User: The target is the Bbp16 family capsid cement protein from Salmonella enterica.

Target sequence: MLFDQQNIFSDNQTITNSAVSDNTIDTGTSKDIGAGANIPVLIQVTETFNNLTSLAANIQTASSSSFNDGIDVATITIPKASLVQGYKASVITLPMHMKQYIRIHYVVTGTSPTTGKITAGIVDGVQTNG

Starting minibinder: HPLSPEEEEAEEAEEEARRANNRHMRRRYRKYARRLRREARRVRGGSRRERMEVVRDFEFLLELMEFNQVDLPEEREEALRLMRELRQ

Computed backbone of the complex, before any changes:
């Protein structure tokens, strides 16, 4: 298992149009997320996509759970040729001053897919403060 | 040793993806800068706490532009000016 339950954005989430991740991570309740640490976000295609030209995964952060103050902090664009079951992508580093809430905003470019699923989350890294 | 043709194609594709991501982030940060300008106007006569919250959001925008290598000089100058005004 690559993901802790409290660190999952998407668990086999079907993407048929641009949408936000099913889950938002609240760093006020997650002890595994620290400011200034390398916190990799892993994005895995768990069902092959059709139709679309590309899928962008925009990592967003906000101070409010409504994301009315949300901002994109990093993005990964995955072309259709890579949107096949088993594909994995990651963001290795996030900005130092992330806000309390984190989610992914998926943006579909091209024709809307009728197949395709994403599993994504923050993977636990080994960190020792010696 | 020089890259193989396949390695050259892979590097070009990665570079194109980075440019696309940069264009996306430029669009998002311009929009965010406009939103923060509206927020700065809204809190101008407000409490110091409200004003400093907006200052911190401008500081974060500037951090993000550097982190993602986004060059928006007009928005940067405006952010610095508005932060100075809100700190008064």
């Amino acid at each position: 298992m690559l993901f802790d339950q409290q660190n999952i954005f998407s668990d086999n989430q079907t993407i048929t149009n641009s949408a936000v991740s099913d889950n938002t991570i609240d760093t006020g309740t997650s002890k595994d997320i620290g400011a200034g640490a390398n916190i990799p976000v892993l994005i895995q295609v768990t069902e092959t996509f059709n139709n679309l030209t590309s899928l962008a995964a925009n990592i967003q952060t906000a101070s409010s759970s409504s994301f009315n103050d949300g901002i994109d902090v990093a993005t990964i664009t995955i072309p259709k040729a890579s949107l096949v079951q088993g594909y994995k992508a990651s963001v290795i580093t996030l900005p130092m001053h992330m806000k309390q809430y984190i989610r992914i905003h998926y943006v579909v470019t091209g024709t809307s897919p009728t197949t395709g699923k994403i599993t994504a989350g923050i993977v636990d890294g080994v960190q020792t403060n010696g | 040793h020089p890259l193989s043709p396949e390695e050259e194609e892979a590097e070009e594709a990665e570079e194109e993806a980075r440019r696309a991501n940069n264009r996306h982030m430029r669009r998002r940060y311009r929009k965010y800068a406009r939103r923060l300008r509206r927020e700065a106007r809204r809190v101008r006569g407000g409490s110091r706490r409200e004003r400093m919250e907006v200052v911190r959001d401008f500081e974060f925008l500037l951090e993000l532009m550097e982190f993602n290598q986004v060059d928006l000089p007009e928005e940067r100058e405006e952010a610095l000016r508005l932060m100075r005004e809100l700190r008064q």

Model: All structures and binding outcomes here are computed, not measured.

User: In the binder, Tyr29 and Tyr32 touch target Ile71, Tyr29 and Arg35 hydrogen-bond to the target backbone, and Phe67 covers target Thr93 to Pro95. Could Tyr29Arg+Tyr32Phe+Arg35Phe+Phe67Leu boost binding?

Model: No, it is predicted to reduce binding greatly, so the starting design remains the baseline. No reliable pose emerges, and no single edit can be blamed.

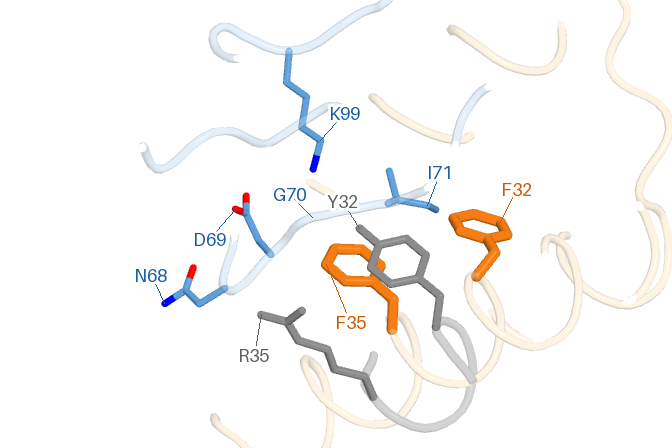
Arg35Phe and Tyr32Phe overlaid on the earlier pose, with old side chains gray, new ones orange, and target residues including Asp69 and Ile71 blue. The close-ups each come from a single predicted structure, whose polar contacts are dashed; some don't hold up in repeat predictions, and the text doesn't count them.

User: Is Phe67Tyr, in the second helix against target Thr93, Leu94 and Pro95, a stronger binder than the baseline?

Model: No, it is predicted to be equivalent and is not kept. The ring still meets target Pro95 and adds a hydrogen bond to the Thr93 backbone, perhaps offsetting lost packing.

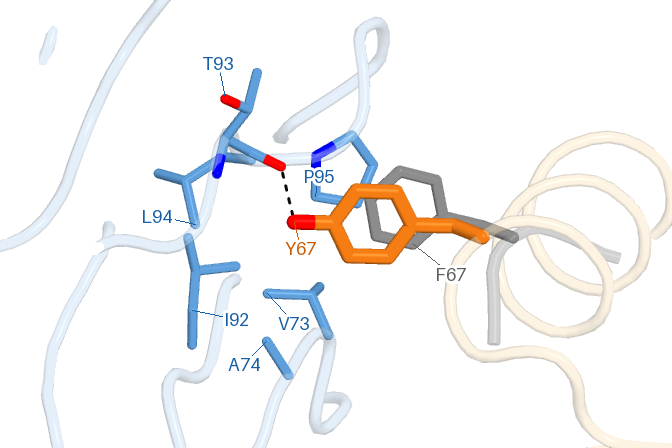
Phe67Tyr beside target Thr93, Leu94 and Pro95.

User: Binder Leu64 nestles against target Ile71, Val73 and Pro95. Does Leu64Met leave the target bound more firmly?

Model: No, less firmly in the prediction. Methionine keeps only target Val73 and Pro95, while binder Glu63 loses contacts with target Met96 and His97. A flexible chain may fit this hydrophobic patch less snugly.

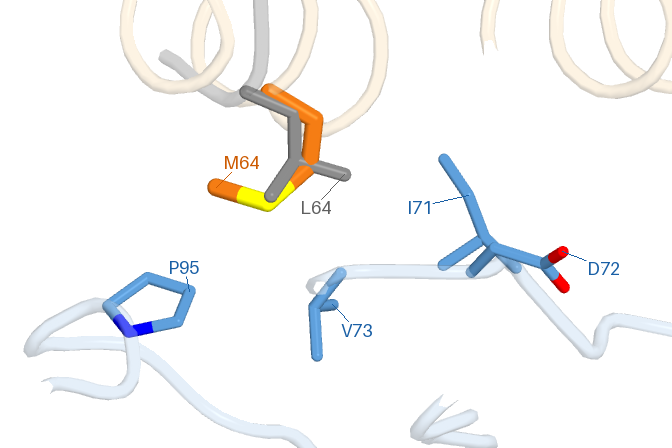
Leu64Met with target Ile71, Val73 and Pro95.

User: Binder His24, Met25 and Tyr32 line the target strand from Ile71 to Thr75, and Asp57 pairs with target Lys99. Is His24Thr+Met25Ile+Tyr32Glu+Asp57Tyr a better binder?

Model: No, it is predicted to be far poorer. With no dependable model of the complex, contacts cannot explain why.

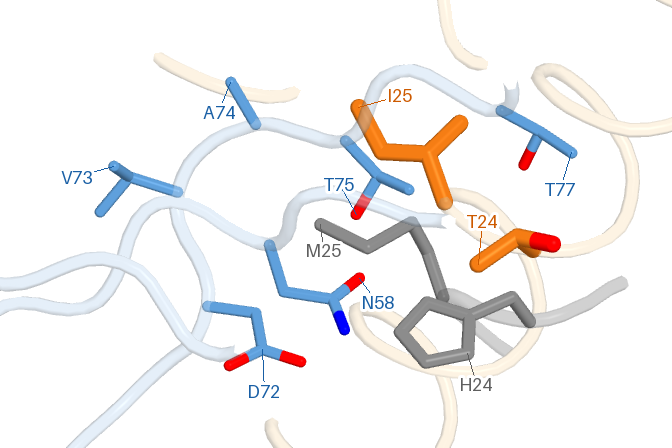
Met25Ile and His24Thr near target Asn58, Asp72 and Thr75.

User: Binder Asn21, in the first helix, hydrogen-bonds to target Thr77 and the Thr75 backbone. Does Asn21Ser gain or lose affinity?

Model: Neither, as computed, so the baseline stays. Serine retains only the bond to target Thr77, suggesting that a small polar group suffices.

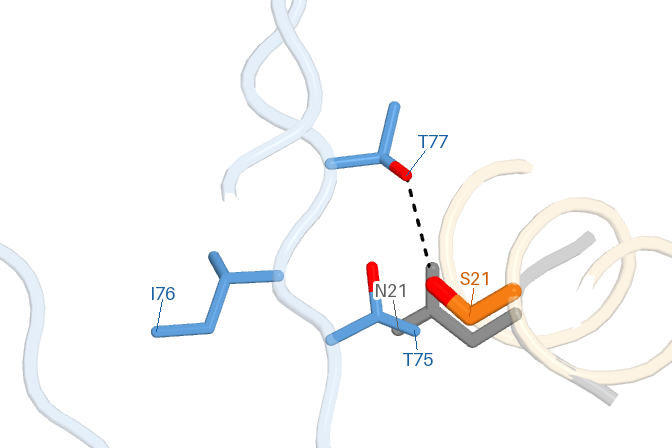
Asn21Ser beside target Thr75 and Thr77.

User: Binder Asp57 pairs with target Lys99, Glu63 bonds to target Met96 and His97, Leu64 covers the hydrophobic patch, and Leu61 has no stable contact. Could Asp57Asn+Leu61Val+Glu63Asp+Leu64Phe boost binding?

Model: No, binding is expected to stay level, and the edits are dropped. In the binder, Asn57 hydrogen-bonds to target Lys99, Val61 grazes target Ile71, and Asp63 loses contact. Phe64 additionally reaches target Thr61, and Tyr32 gains bonds to target Asp72, so gains may balance losses.

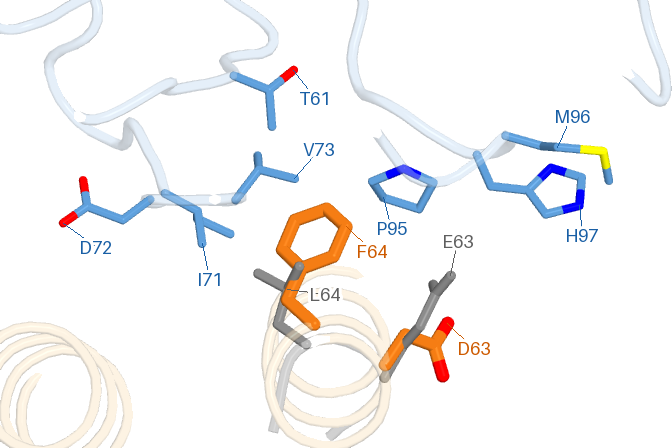
Leu64Phe and Glu63Asp with target Thr61, Val73, Pro95 and His97.

User: Binder Leu61 makes no lasting target contact. Is the Leu61Met variant stronger?

Model: No, it is predicted to be weaker. Methionine reaches target Ile71, but binder His24, Met25 and Arg35 each lose a contact. The longer chain may nudge the first helix out of place.

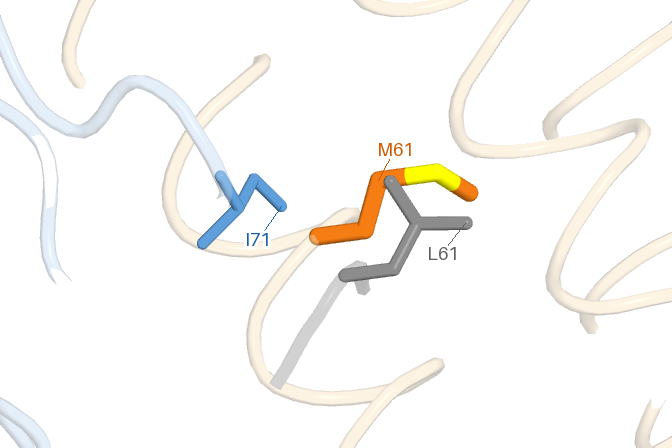
Leu61Met next to target Ile71.

User: Binder Tyr32 rests on target Ile71. Does Tyr32Trp hold the target more firmly?

Model: No, less firmly, by prediction. Tryptophan still meets target Ile71, but binder Asn21, Met25 and Tyr29 lose contacts, possibly because the larger ring shifts their helix.

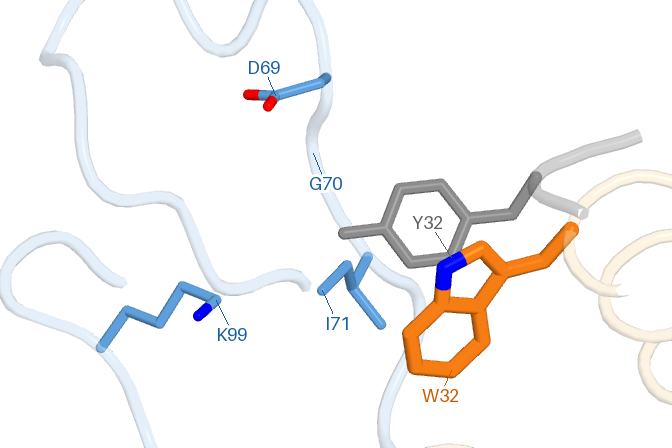
Tyr32Trp near target Gly70 and Ile71.

User: Binder Arg28 forms a salt bridge with target Asp72, Phe60 lies between target Ile71 and His97, and Glu63 and Phe67 hold the target's Thr93 to His97 loop. Is Arg28Tyr+Phe60Leu+Glu63Gln+Phe67Met a better binder?

Model: No, it is computed to be much poorer and cannot be placed reliably. Losing two phenylalanine rings and a salt bridge together may cost too much.

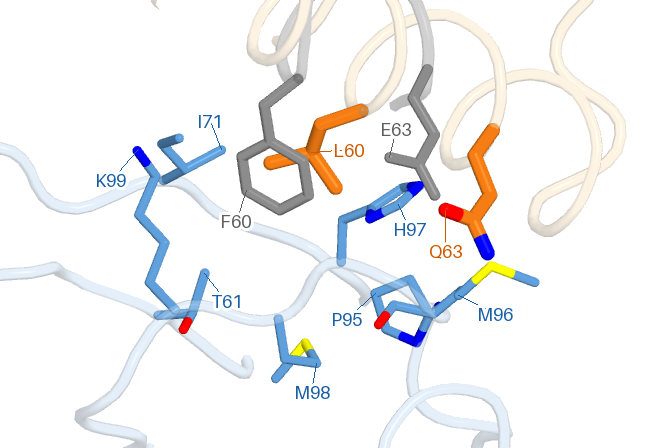
Phe60Leu and Glu63Gln by target Ile71, Met96 and His97.

User: Binder Arg28, Tyr32, Arg35 and Asp57 meet target Asp72, Ile71, Asp69 and Lys99, respectively. Does Arg28Tyr+Tyr32Phe+Arg35Asn+Asp57Ser gain or lose affinity?

Model: It loses predicted affinity heavily, and its pose is uncertain. Removing three charges that complement the target could contribute.

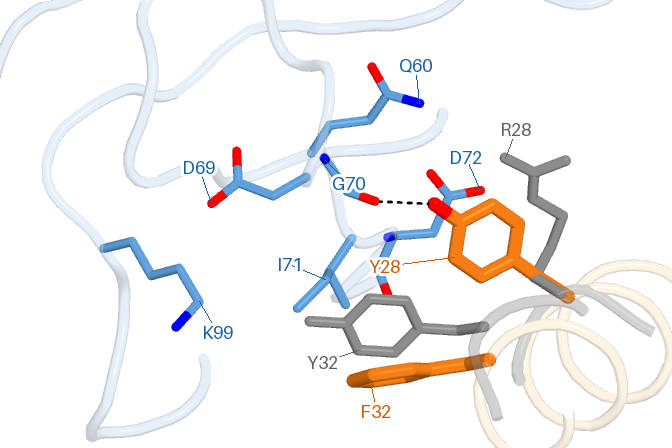
Arg28Tyr and Tyr32Phe near target Ile71 and Asp72.

User: Binder Asn21 bonds to target Thr77, Asp57 pairs with target Lys99, and Leu64 touches target Val73, while Leu61 is unengaged. Could Asn21Arg+Asp57Ser+Leu61Phe+Leu64Ile boost binding?

Model: No, predicted binding falls sharply. No trustworthy pose is available to show the cause.

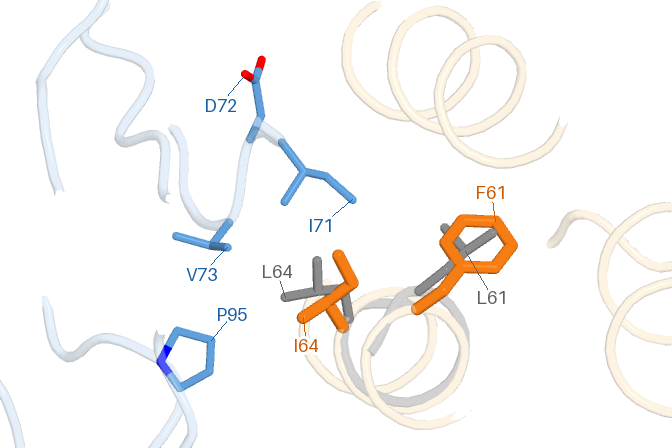
Leu64Ile and Leu61Phe with target Ile71, Val73 and Pro95.

User: Binder Tyr29, Phe60 and Leu64 surround target Ile71, and Phe67 covers target Pro95. Is Tyr29Leu+Phe60Met+Leu64Asn+Phe67Met stronger than the baseline?

Model: No, far weaker in the prediction, with no settled binding mode. Removing three rings and putting an amide against nonpolar side chains plausibly undermines the packing.

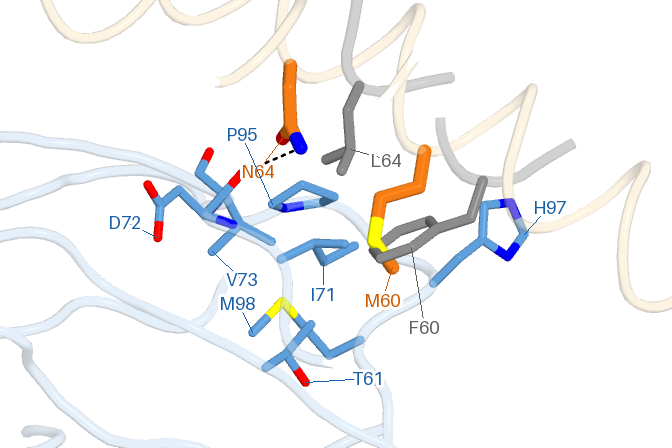
Phe60Met and Leu64Asn by target Ile71, Val73 and Pro95.

User: Binder Asn21 and Glu63 bond to target Thr77 and His97, respectively, while Phe60 and Leu64 cover target Val73. Does Asn21Phe+Phe60Met+Glu63Asp+Leu64Glu hold the target more firmly?

Model: No, it is expected to hold far less firmly. The pose is unresolved, but burying a charge in the hydrophobic patch is one possible cost.

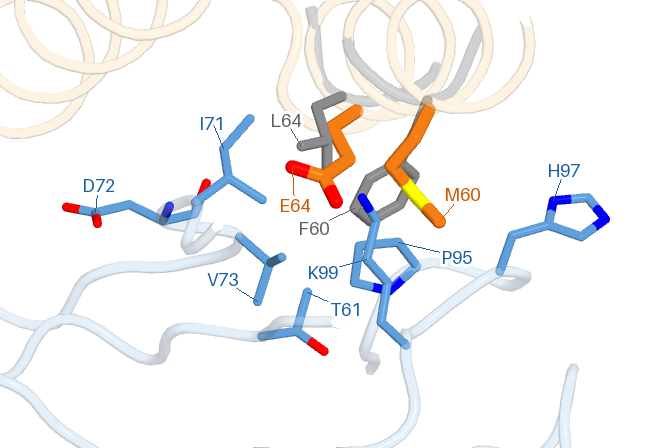
Phe60Met and Leu64Glu overlaid on the earlier pose, near target Ile71, Val73 and Pro95.

User: Binder His24 hydrogen-bonds to target Asn58 and Asp72 and leans on target Thr75. Is the His24Asn version a better binder?

Model: No, it is predicted to be poorer. Asparagine makes no persistent contact, probably because it is too short to span these neighbouring strands.

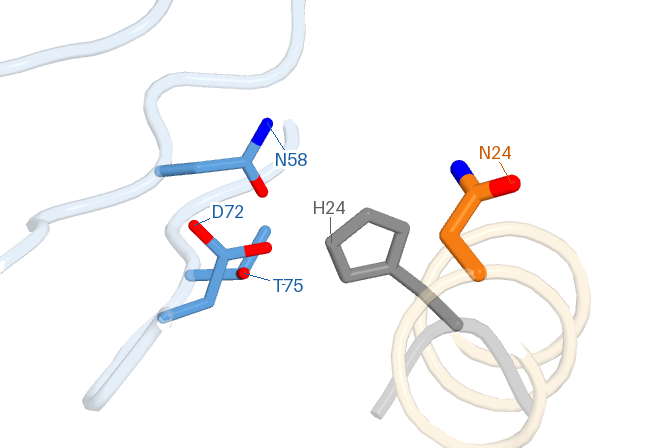
His24Asn with target Asn58, Asp72 and Thr75.

User: Does Tyr32Val, replacing the ring on target Ile71, gain or lose affinity?

Model: It loses modelled affinity. Valine still touches target Ile71, but binder Asn21 rearranges its hydrogen bonds and His24 leaves target Thr75. A smaller side chain may seat the helix differently.

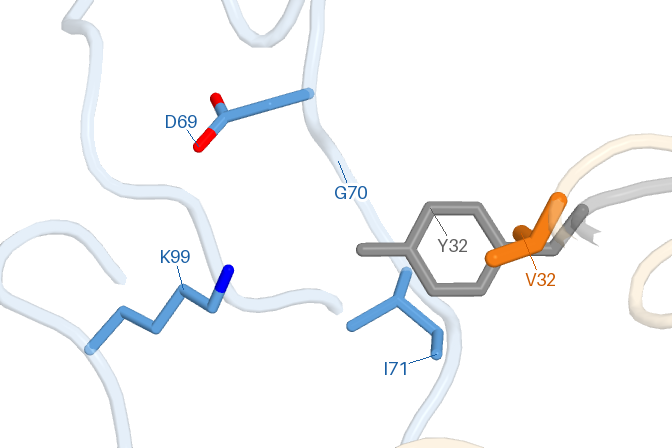
Tyr32Val near target Gly70 and Ile71.

User: Could Tyr32Met, at that same contact with target Ile71, boost binding?

Model: No, it is expected to reduce binding. Methionine keeps that contact, while binder Tyr29 and Leu64 lose it. Tyrosine's particular shape seems to matter beyond simple hydrophobicity.

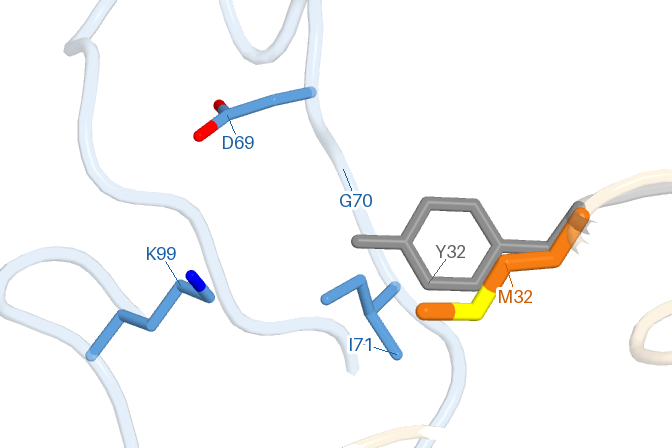
Tyr32Met near target Gly70 and Ile71.

User: Binder Asn21 and His24 touch target Thr75, Phe67 covers target Pro95, and binder Asn68 bonds to the target's Val73 backbone. Is Asn21His+His24Thr+Phe67Thr+Asn68Ile stronger?

Model: No, it is predicted to be much weaker, without a credible pose. Isoleucine's side chain cannot hydrogen-bond to the strand, though any of the four edits could contribute.

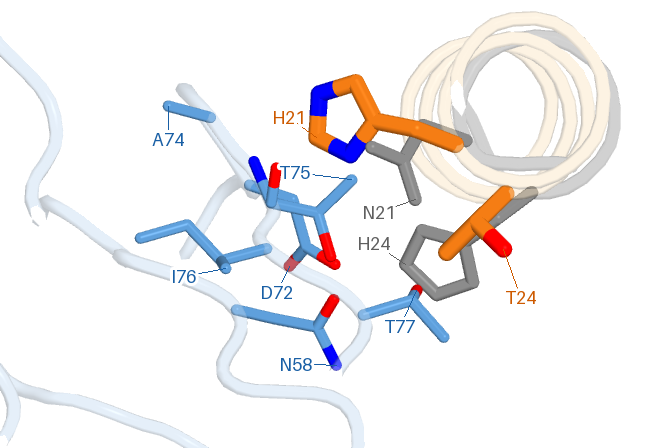
Asn21His and His24Thr overlaid on the earlier pose, by target Asn58, Thr75 and Thr77.

User: Binder Arg28 pairs with target Asp72, whereas binder Ser4, Glu8 and Arg56 have no stable target contacts. Does Ser4Gly+Glu8Arg+Arg28Ser+Arg56Glu leave the target bound more firmly?

Model: Yes, more firmly in the prediction, and it becomes the baseline. Binder Ser28 touches and hydrogen-bonds to target Asp72, the other three remain unengaged, and binder Glu63 and Phe67 each lose a contact. These contacts do not explain the gain, and no edit can be credited alone.

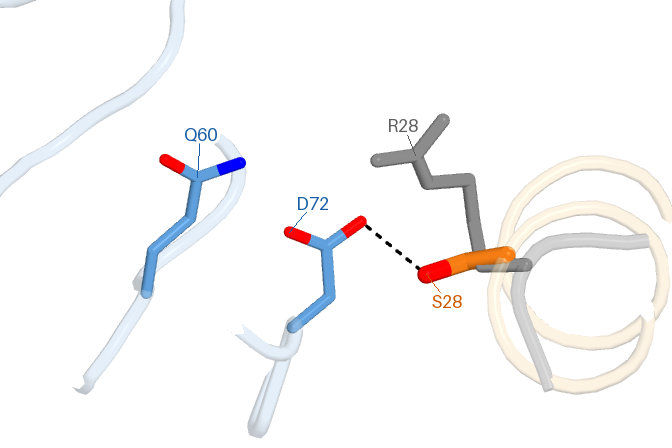
Arg28Ser with target Gln60 and Asp72.

User: Binder Tyr29 touches target Ile71 and bonds to the Asp72 backbone. Does Tyr29Asn gain or lose affinity relative to the new baseline?

Model: It gains predicted affinity and is kept. Binder Asn29 makes no stable contact, Ser28 lets go of target Asp72, and His24 loses its bond to target Asn58. However, binder Arg35, Phe60 and Glu63 gain contacts with target Asp69, Val73 and Met96, respectively. Removing the ring may let these residues settle closer.

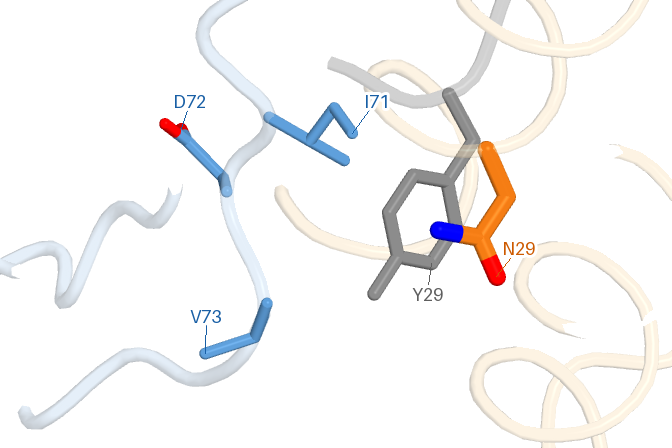
Tyr29Asn beside target Ile71, Asp72 and Val73.

User: Which design is best overall, and what does this target want?

Model: The best carries Ser4Gly+Glu8Arg+Arg28Ser+Tyr29Asn+Arg56Glu. It is predicted to bind far better than the start, with a confidently modelled interface.

Final sequence: HPLGPEEREAEEAEEEARRANNRHMRRSNRKYARRLRREARRVRGGSRRERMEVVEDFEFLLELMEFNQVDLPEEREEALRLMRELRQ

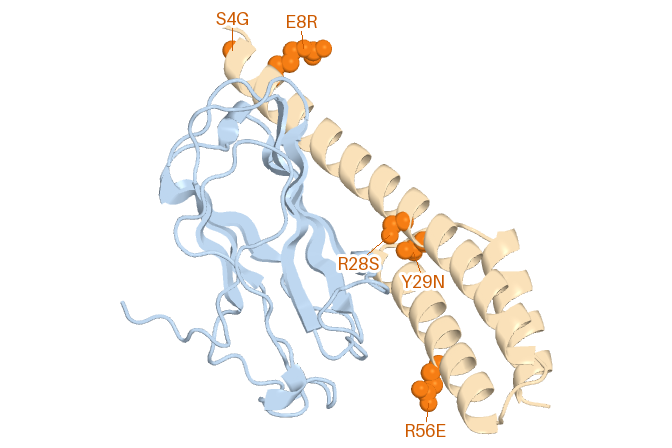
The final complex, with the target pale blue, the binder pale orange, and side chains that differ from the start as orange spheres.

The predictions favor a hydrophobic centre, with binder Met25 along the target's Asp72 to Thr75 strand, and binder Phe60, Leu64 and Phe67 covering target Ile71, Val73 and the loop around Pro95. Around it, binder Asn21, His24, Arg35, Glu63 and Asn68 supply hydrogen bonds, and Asp57 pairs with target Lys99. Several of these change only in groups, so their individual importance is uncertain.

Single edits to the binder favor histidine at 24, tyrosine at 32, leucine over methionine at 61 and 64, and asparagine over tyrosine at 29. Serine at 21 and tyrosine at 67 are tolerated. The predictions argue against shortening His24, resizing Tyr32 and, less certainly, placing polar or charged side chains at 64. Replacing several contact residues at once is usually very costly to predicted binding.